The binder, a nanobody, covered a largely helical surface of a DUF6508 domain-containing protein from Neobacillus. This surface combined an acidic stretch, exposed aromatic side chains, a neighbouring loop and a pair of arginines.

Target sequence: MNYKKQIDYIPYFANDKTEFCKWISGYPNYDDRLGDFINSIYETDLLKKDYLDDINGKITDKDIIKAIPTSNFELLKSILTYYVRQERFCDGIWAMAAKEKVFLKILYRLREIVGQ

Starting nanobody sequence: QVQLQESGGGSVQAGGSLRLSCVASGSIPSILFMDWYRQAPGKQRELVAGITIRGIIEYGDFVKGRFTISRDNAKNTVYLQMDSLKPEDTAVYYCAAKVYSESRKLTRYWGHGTQVTVSS

The predicted pose of the binder on its target:
Amino acid sequence: MNYKKQIDYIPYFANDKTEFCKWISGYPNYDDRLGDFINSIYETDLLKKDYLDDINGKITDKDIIKAIPTSNFELLKSILTYYVRQERFCDGIWAMAAKEKVFLKILYRLREIVGQ
Amino acid sequence: QVQLQESGGGSVQAGGSLRLSCVASGSIPSILFMDWYRQAPGKQRELVAGITIRGIIEYGDFVKGRFTISRDNAKNTVYLQMDSLKPEDTAVYYCAAKVYSESRKLTRYWGHGTQVTVSS
Repeated sequence: MNYKKQIDYIPYFANDKTEFCKWISGYPNYDDRLGDFINSIYETDLLKKDYLDDINGKITDKDIIKAIPTSNFELLKSILTYYVRQERFCDGIWAMAAKEKVFLKILYRLREIVGQ
Repeated sequence: QVQLQESGGGSVQAGGSLRLSCVASGSIPSILFMDWYRQAPGKQRELVAGITIRGIIEYGDFVKGRFTISRDNAKNTVYLQMDSLKPEDTAVYYCAAKVYSESRKLTRYWGHGTQVTVSS
């Protein structure tokens, strides 16, 4: 599977001046590029079934984020899936993951793993 | 610009079954996932089940194998088969869809809800 389309988002997520969403009446209005990124993830095989099994021992976001730089491919997919799917429970998770550089760290590690 | 219509609700005895349907219509460019939620009076809305465009399925903790979500992409329809119903399953059941539109917006749409009542 070729992940160049996703990895090419690294400059977007690395830009500290990007406003990833505007909050309108308590709901996130996501930046168009963030929406494009999320849609692209749903088109790939990067979203993993049973992803919680791989991260079950990590209690906090800090624990999950700390695992990214040394994760193998399967764990990385589970971490990505966690942040992409958590939006069902809390509006704004995608913007938080962007702002806190979680998606950026995931893409850096993905690039290392696939040799791009 | 997406409308969601739930159907299949009603009244049943405890231990009975119901099948809910949710049909999406309108301008439907890409549905990333569809979910079922429920809300009982005075309670918070809670996830029942969800299914993604690539077929990843998730259930709320209380489901414990009693409910099954499935989809028919050709009809833009998601089903919730509810078996072994209990009085505590009594709620309004809502369909929701997360849509990536041609305007590149990510929007959650909600249905109007369908009442499920389980009597002891």

All structures were computed, and the effect of each substitution was inferred from a predicted interface rather than measured. Residues are numbered sequentially along each chain, not by an antibody scheme.

## Variant 1: R54Y/Y100H

R54Y/Y100H was expected to weaken binding relative to the starting design. Binder Arg54 in CDR2 had hydrogen-bonded to the backbone of target Glu43 and Thr44. Binder Tyr100 in CDR3 had packed against target Gly35, Asp36 and Asn39 and hydrogen-bonded to Asp36. The variant could not be placed reliably, and either substitution could have been responsible.

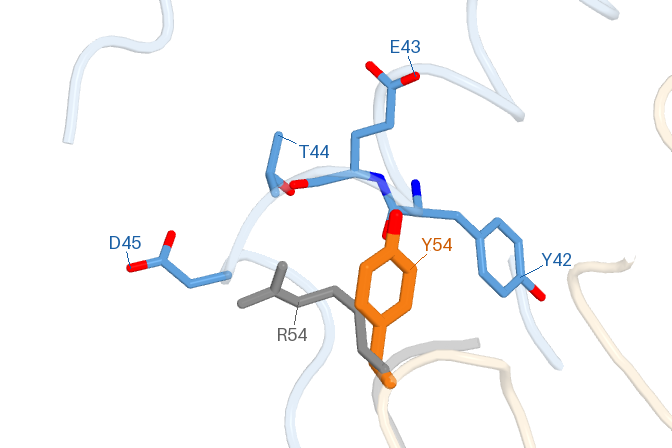
R54Y overlaid on the earlier pose near target Tyr42 to Asp45, with the old side chain gray, the new one orange and target residues blue. Throughout, dashed lines are the polar contacts of just the one model drawn; some don't hold up in repeat predictions, and the text doesn't count them.

## Variant 2: R108N

The R108N variant showed much poorer predicted binding. In CDR3, binder Arg108 had formed a salt bridge with target Asp91 and a hydrogen bond to the backbone of target Glu87. Asparagine is shorter and uncharged, which may explain why no dependable pose emerged.

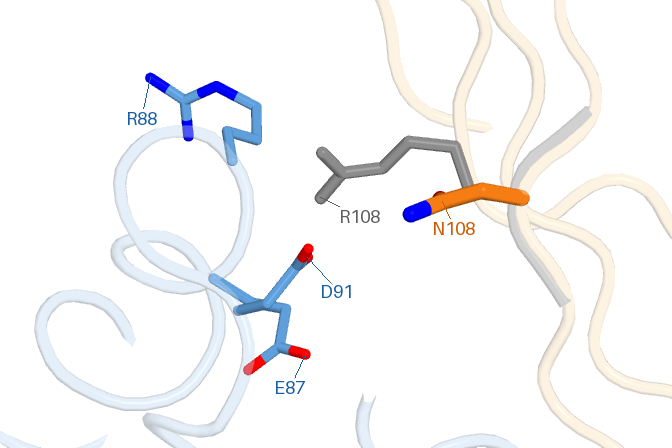
R108N overlaid on the earlier pose near target Glu87, Arg88 and Asp91.

## Variant 3: L106I

Following L106I, the complex showed improved predicted binding. This CDR3 side chain still packed against target Gly35, Ile38 and Trp94, although it left Tyr30. Elsewhere, binder Asp35 gained a salt bridge with target Arg85, and binder Arg54 settled against target Tyr42. Branching closer to the backbone may have fitted the hydrophobic patch better. This variant became the best design so far.

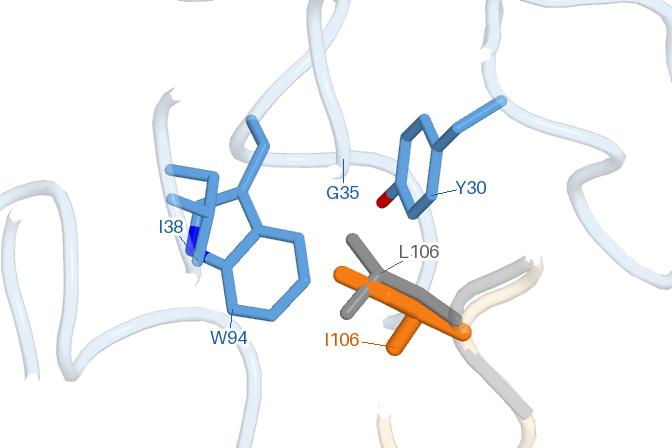
L106I with target Tyr30, Gly35, Ile38 and Trp94.

## Variant 4: I57V/Y100G

I57V/Y100G led to a large loss of predicted affinity and an uncertain pose. Binder Ile57 in CDR2 had only grazed target Lys49, whereas glycine removed the whole side chain through which binder Tyr100 met the target helix. That made Y100G the likelier cause, although it was not tested alone.

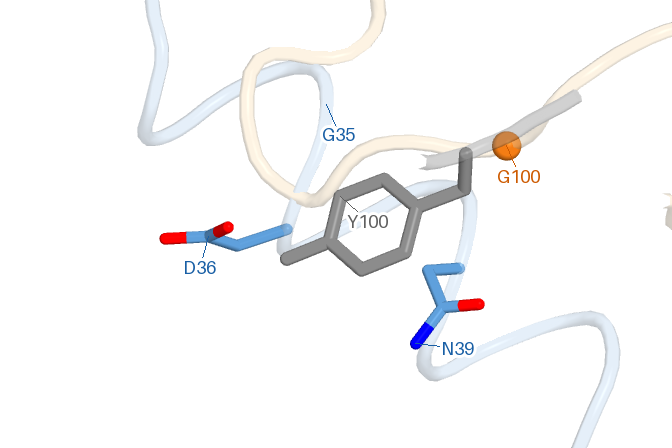
Y100G overlaid on the earlier pose near target Gly35, Asp36 and Asn39.

## Variant 5: R104N

The binder carrying R104N fell far below the best design so far in predicted binding. Binder Arg104 in CDR3 had lain against target Asp32 and formed salt bridges with Asp32 and Asp36. No reliable pose remained, suggesting that these acids needed a long, positively charged partner.

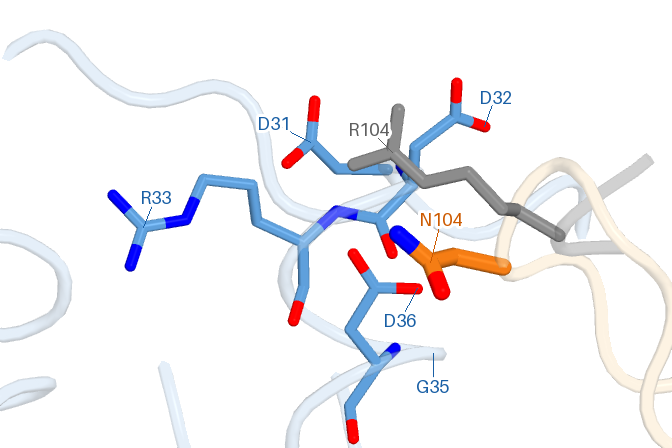
R104N overlaid on the earlier pose near target Asp32 and Asp36.

## Variant 6: Y100L

Y100L was expected to make binding much weaker. Leucine is hydrophobic but lacks the flat ring of binder Tyr100 and a hydroxyl to offer target Asp36. Losing either could explain the absence of a well-defined complex.

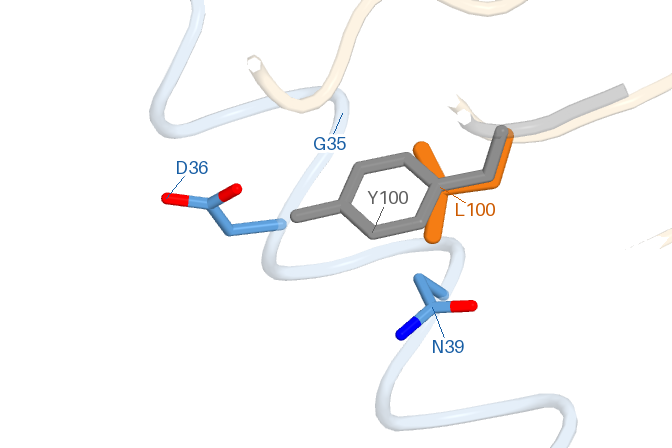
Y100L overlaid on the earlier pose near target Gly35, Asp36 and Asn39.

## Variant 7: I56T

The I56T variant showed far poorer modelled binding. Binder Ile56 in CDR2 had packed against target Leu47 and Lys49, and the smaller, polar threonine kept only Lys49. Binder Asp35, Arg54 and Ile106 also lost contacts with target Arg85, Tyr42 and Ile38, respectively. New contacts from binder Ser30 to target Asn39 and binder Arg104 to target Asp36 apparently did not compensate.

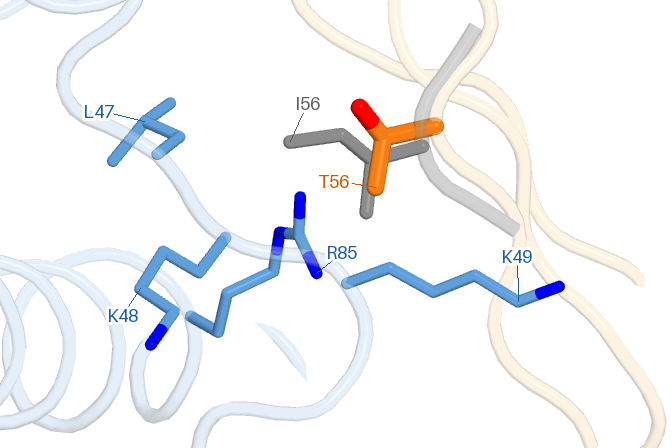
I56T with target Leu47, Lys48, Lys49 and Arg85.

## Variant 8: R108Y

After R108Y, computed binding was severely impaired, and the pose was uncertain. Binder Arg108 had engaged target Glu87, Arg88 and Asp91. Tyrosine retained bulk but could not form the Asp91 salt bridge, so size alone seemed insufficient in this design.

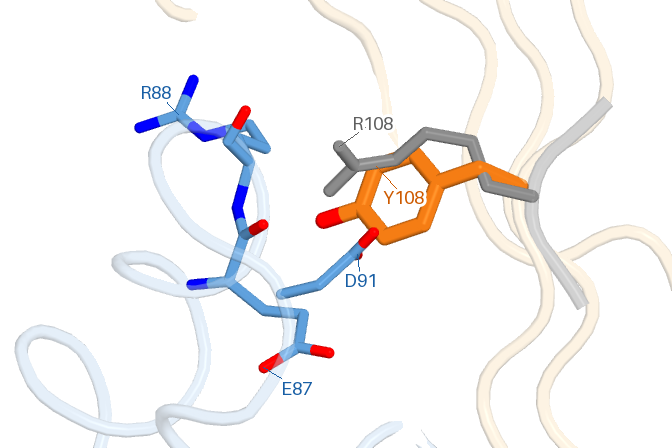
R108Y overlaid on the earlier pose near target Glu87, Arg88 and Asp91.

## Variant 9: F33L

F33L brought a large drop in predicted affinity. Binder Phe33 in CDR1 had packed against target Tyr42, Arg85 and Arg88. An aromatic face suits both tyrosine rings and arginine side chains, and its removal may explain why the variant could not be positioned with confidence.

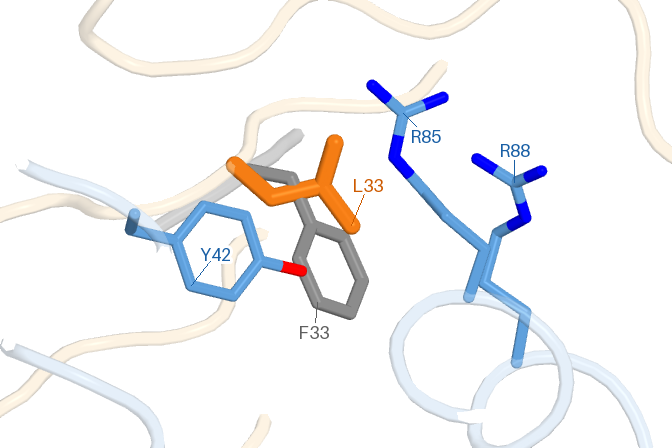
F33L with target Tyr42, Arg85 and Arg88.

## Variant 10: I56L

With I56L, the binder far outperformed the best design so far in predicted binding. Leucine kept the contacts with target Leu47 and Lys49 and added Lys48. Binder framework residue Tyr37 exchanged its hydrogen bond to the target Arg88 backbone for packing against target Phe89, while the contacts gained by binder Asp35 and Arg54 in variant 3 disappeared. Together with I56T, this suggested that the target loop favored broad hydrophobic coverage. I56L was carried forward alongside L106I.

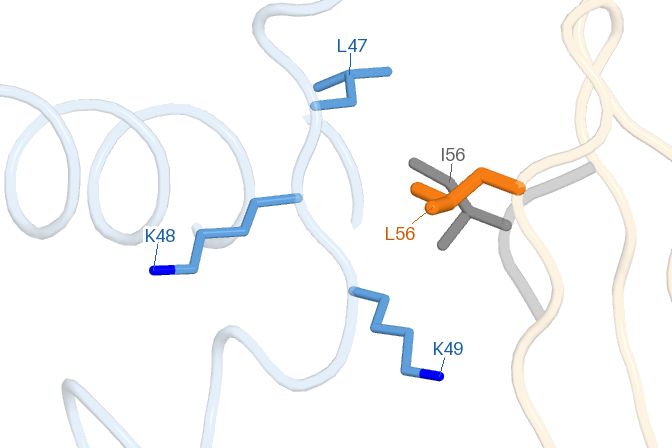
I56L with target Leu47, Lys48 and Lys49.

## Variant 11: T107R

T107R was expected to weaken binding. Binder Thr107 in CDR3 had made no consistent contact with the target. Arginine reached target Tyr27, but binder Tyr37 lost its packing against target Phe89, possibly a poor exchange of a central contact for a peripheral one.

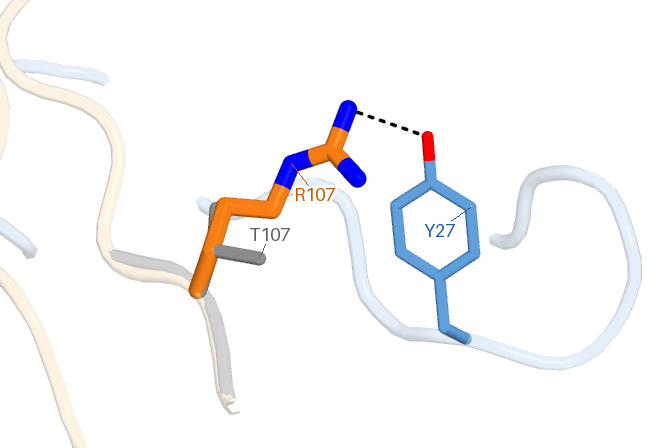
T107R with target Tyr27.

## Variant 12: L32Y

The L32Y variant showed much poorer predicted binding. Binder Leu32 in CDR1 had rested against target Asn39 and Tyr42. The larger tyrosine may have crowded this helix, although no trustworthy pose was available to confirm it.

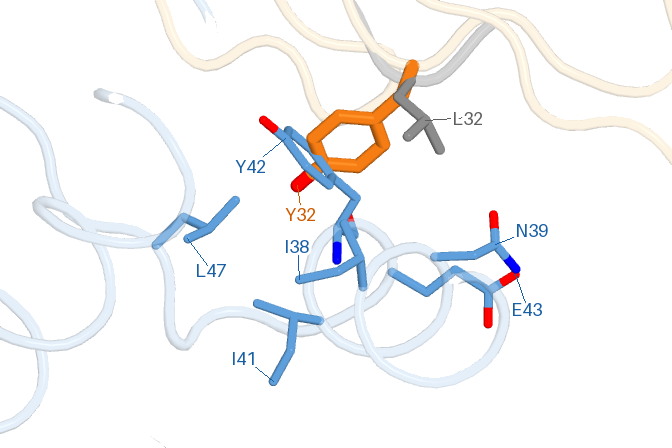
L32Y overlaid on the earlier pose near target Asn39 and Tyr42.

## Variant 13: Y100L

Following Y100L, now in the design containing Leu56, predicted binding was greatly impaired. Binder Tyr100 had still hydrogen-bonded to target Asp36 and packed against Asp36 and Asn39. The pose was again unresolved, so the improvement in CDR2 had not made this tyrosine dispensable.

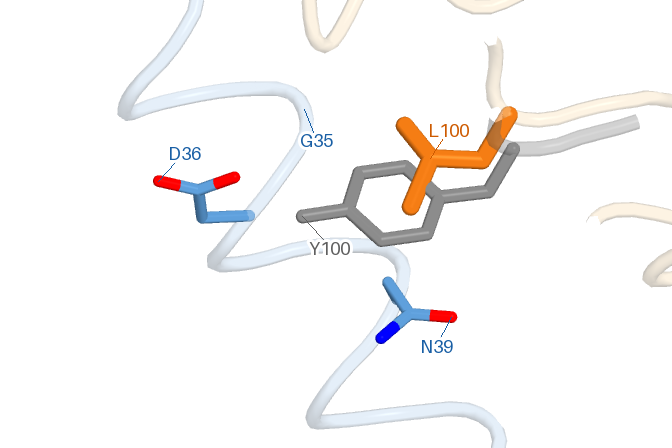
Y100L overlaid on the earlier pose near target Gly35, Asp36 and Asn39.

## Variant 14: I57T/R108N

I57T/R108N gave a gain in predicted affinity. Binder Ile57 had lacked a steady contact, and threonine only brushed target Lys49. Binder Arg108 by now merely skimmed target Glu87, Arg88 and Asp91, and asparagine made no lasting contact. With the salt bridge already gone, the arginine was presumably more expendable than in variant 2. The contacts did not explain the gain, and neither substitution could be credited alone. Both were retained in the best design so far.

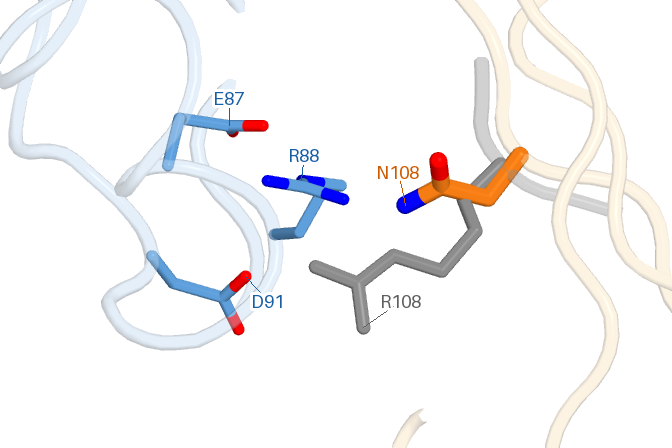
R108N with target Glu87, Arg88 and Asp91.

## Variant 15: Y100E/K105T

The binder carrying Y100E/K105T was predicted to bind far less well than the best design so far, and had no reliable pose. Binder Lys105 in CDR3 had formed a salt bridge with target Asp32 and hydrogen bonds to target Asn29 and the Tyr30 backbone. Threonine removed that charge, while glutamate replaced binder Tyr100 beside the like-charged target Asp36. Either could have disrupted the interface.

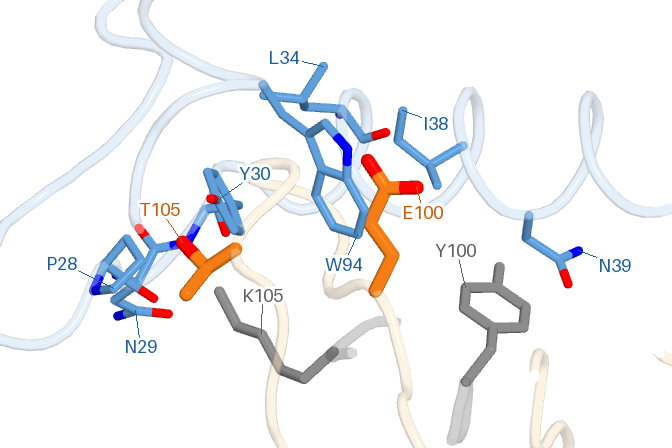
Y100E/K105T overlaid on the earlier pose near target Asn29, Tyr30 and Asn39.

## Variant 16: E58W/S103I

E58W/S103I was expected to weaken binding considerably. Binder Glu58 in CDR2 had formed salt bridges with target Arg85 and Arg88, whereas tryptophan only packed against Arg85. Binder position 103 in CDR3 stayed in marginal contact with target Asp32, and binder Tyr100 regained packing against target Gly35. The lost charge pairing was the more plausible cause, though the substitutions were not separated.

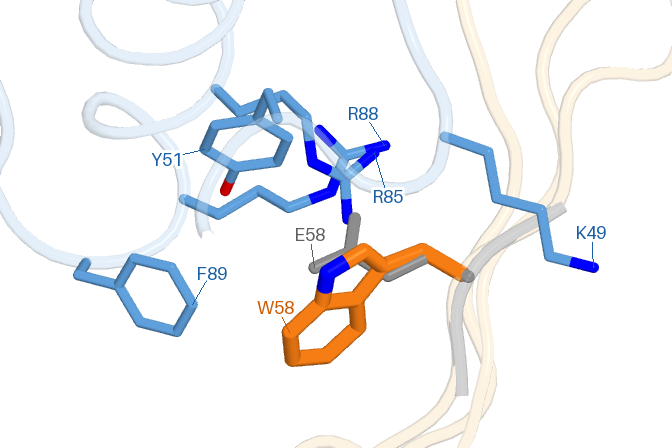
E58W with target Tyr51, Arg85, Arg88 and Phe89.

## Variant 17: I106L

The I106L variant showed far poorer computed binding. Binder Ile106 had packed against target Gly35, Ile38 and Trp94, and restoring the original leucine left the pose uncertain. The two residues are isomers, so this result, like variant 3, pointed to a preference for shape.

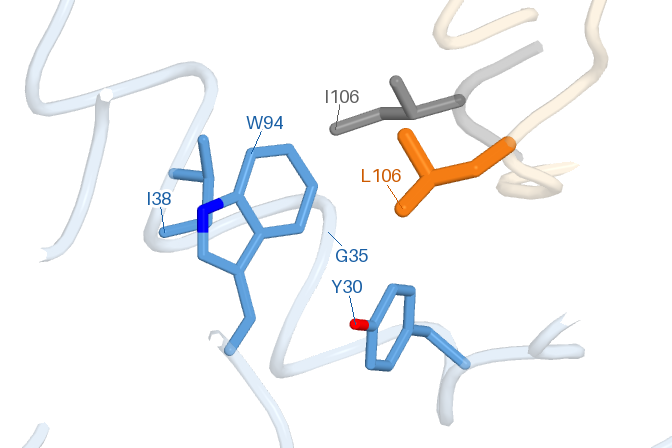
I106L with target Tyr30, Gly35, Ile38 and Trp94.

## Variant 18: R104Q

After R104Q, predicted binding was sharply reduced, with no dependable pose. Glutamine is longer than the asparagine of variant 5 but equally unable to replace the salt bridges from binder Arg104 to target Asp32 and Asp36. Both results suggested a need for positive charge.

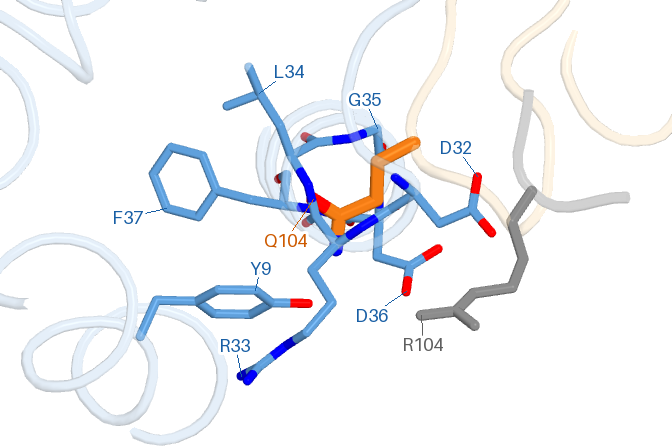
R104Q overlaid on the earlier pose near target Asp32 and Asp36.

## Final design and target preferences

The best design overall was variant 14, which carried I56L/I57T/L106I/R108N. Its interface was modelled with confidence, and its predicted binding was far better than that of the starting design.

Final nanobody sequence: QVQLQESGGGSVQAGGSLRLSCVASGSIPSILFMDWYRQAPGKQRELVAGITIRGLTEYGDFVKGRFTISRDNAKNTVYLQMDSLKPEDTAVYYCAAKVYSESRKITNYWGHGTQVTVSS

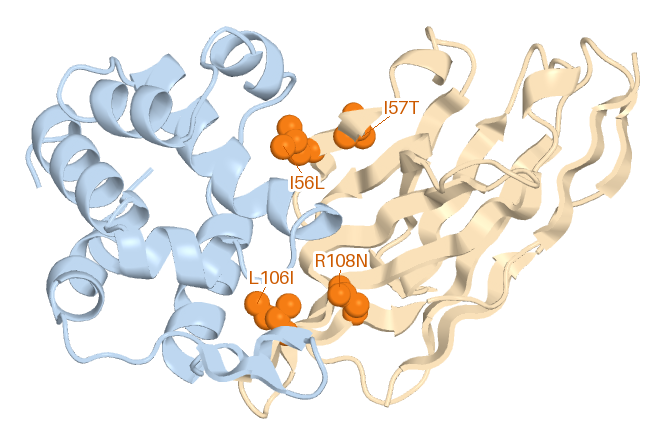
The final complex, with the target pale blue, the binder pale orange and side chains that differ from the start as orange spheres.

The predictions favored complementary charge at two sites. Target Asp32 and Asp36 were met by binder Arg104, with Lys105 also reaching Asp32, while target Arg85 and Arg88 paired with binder Glu58. The evidence was strongest for Arg104, the only one of these substituted alone. Untested contacts included the salt bridges from binder Asp35 to target Arg88 and binder Lys98 to target Glu87.

For packing, the predictions favored tyrosine at binder position 100 against target Asp36 and Asn39, and leucine at 32 and phenylalanine at 33 around target Tyr42. They also favored binder Leu56 along target Leu47 to Lys49, and binder Ile106 against target Ile38 and Trp94.

They disfavored neutral amides at binder position 104, leucine in place of the aromatic rings at 33 and 100, tyrosine at 32, threonine at 56 and arginine at 107. Binder Arg108 appeared to matter while it paired with target Asp91, and was replaced without a net penalty only after that contact had faded.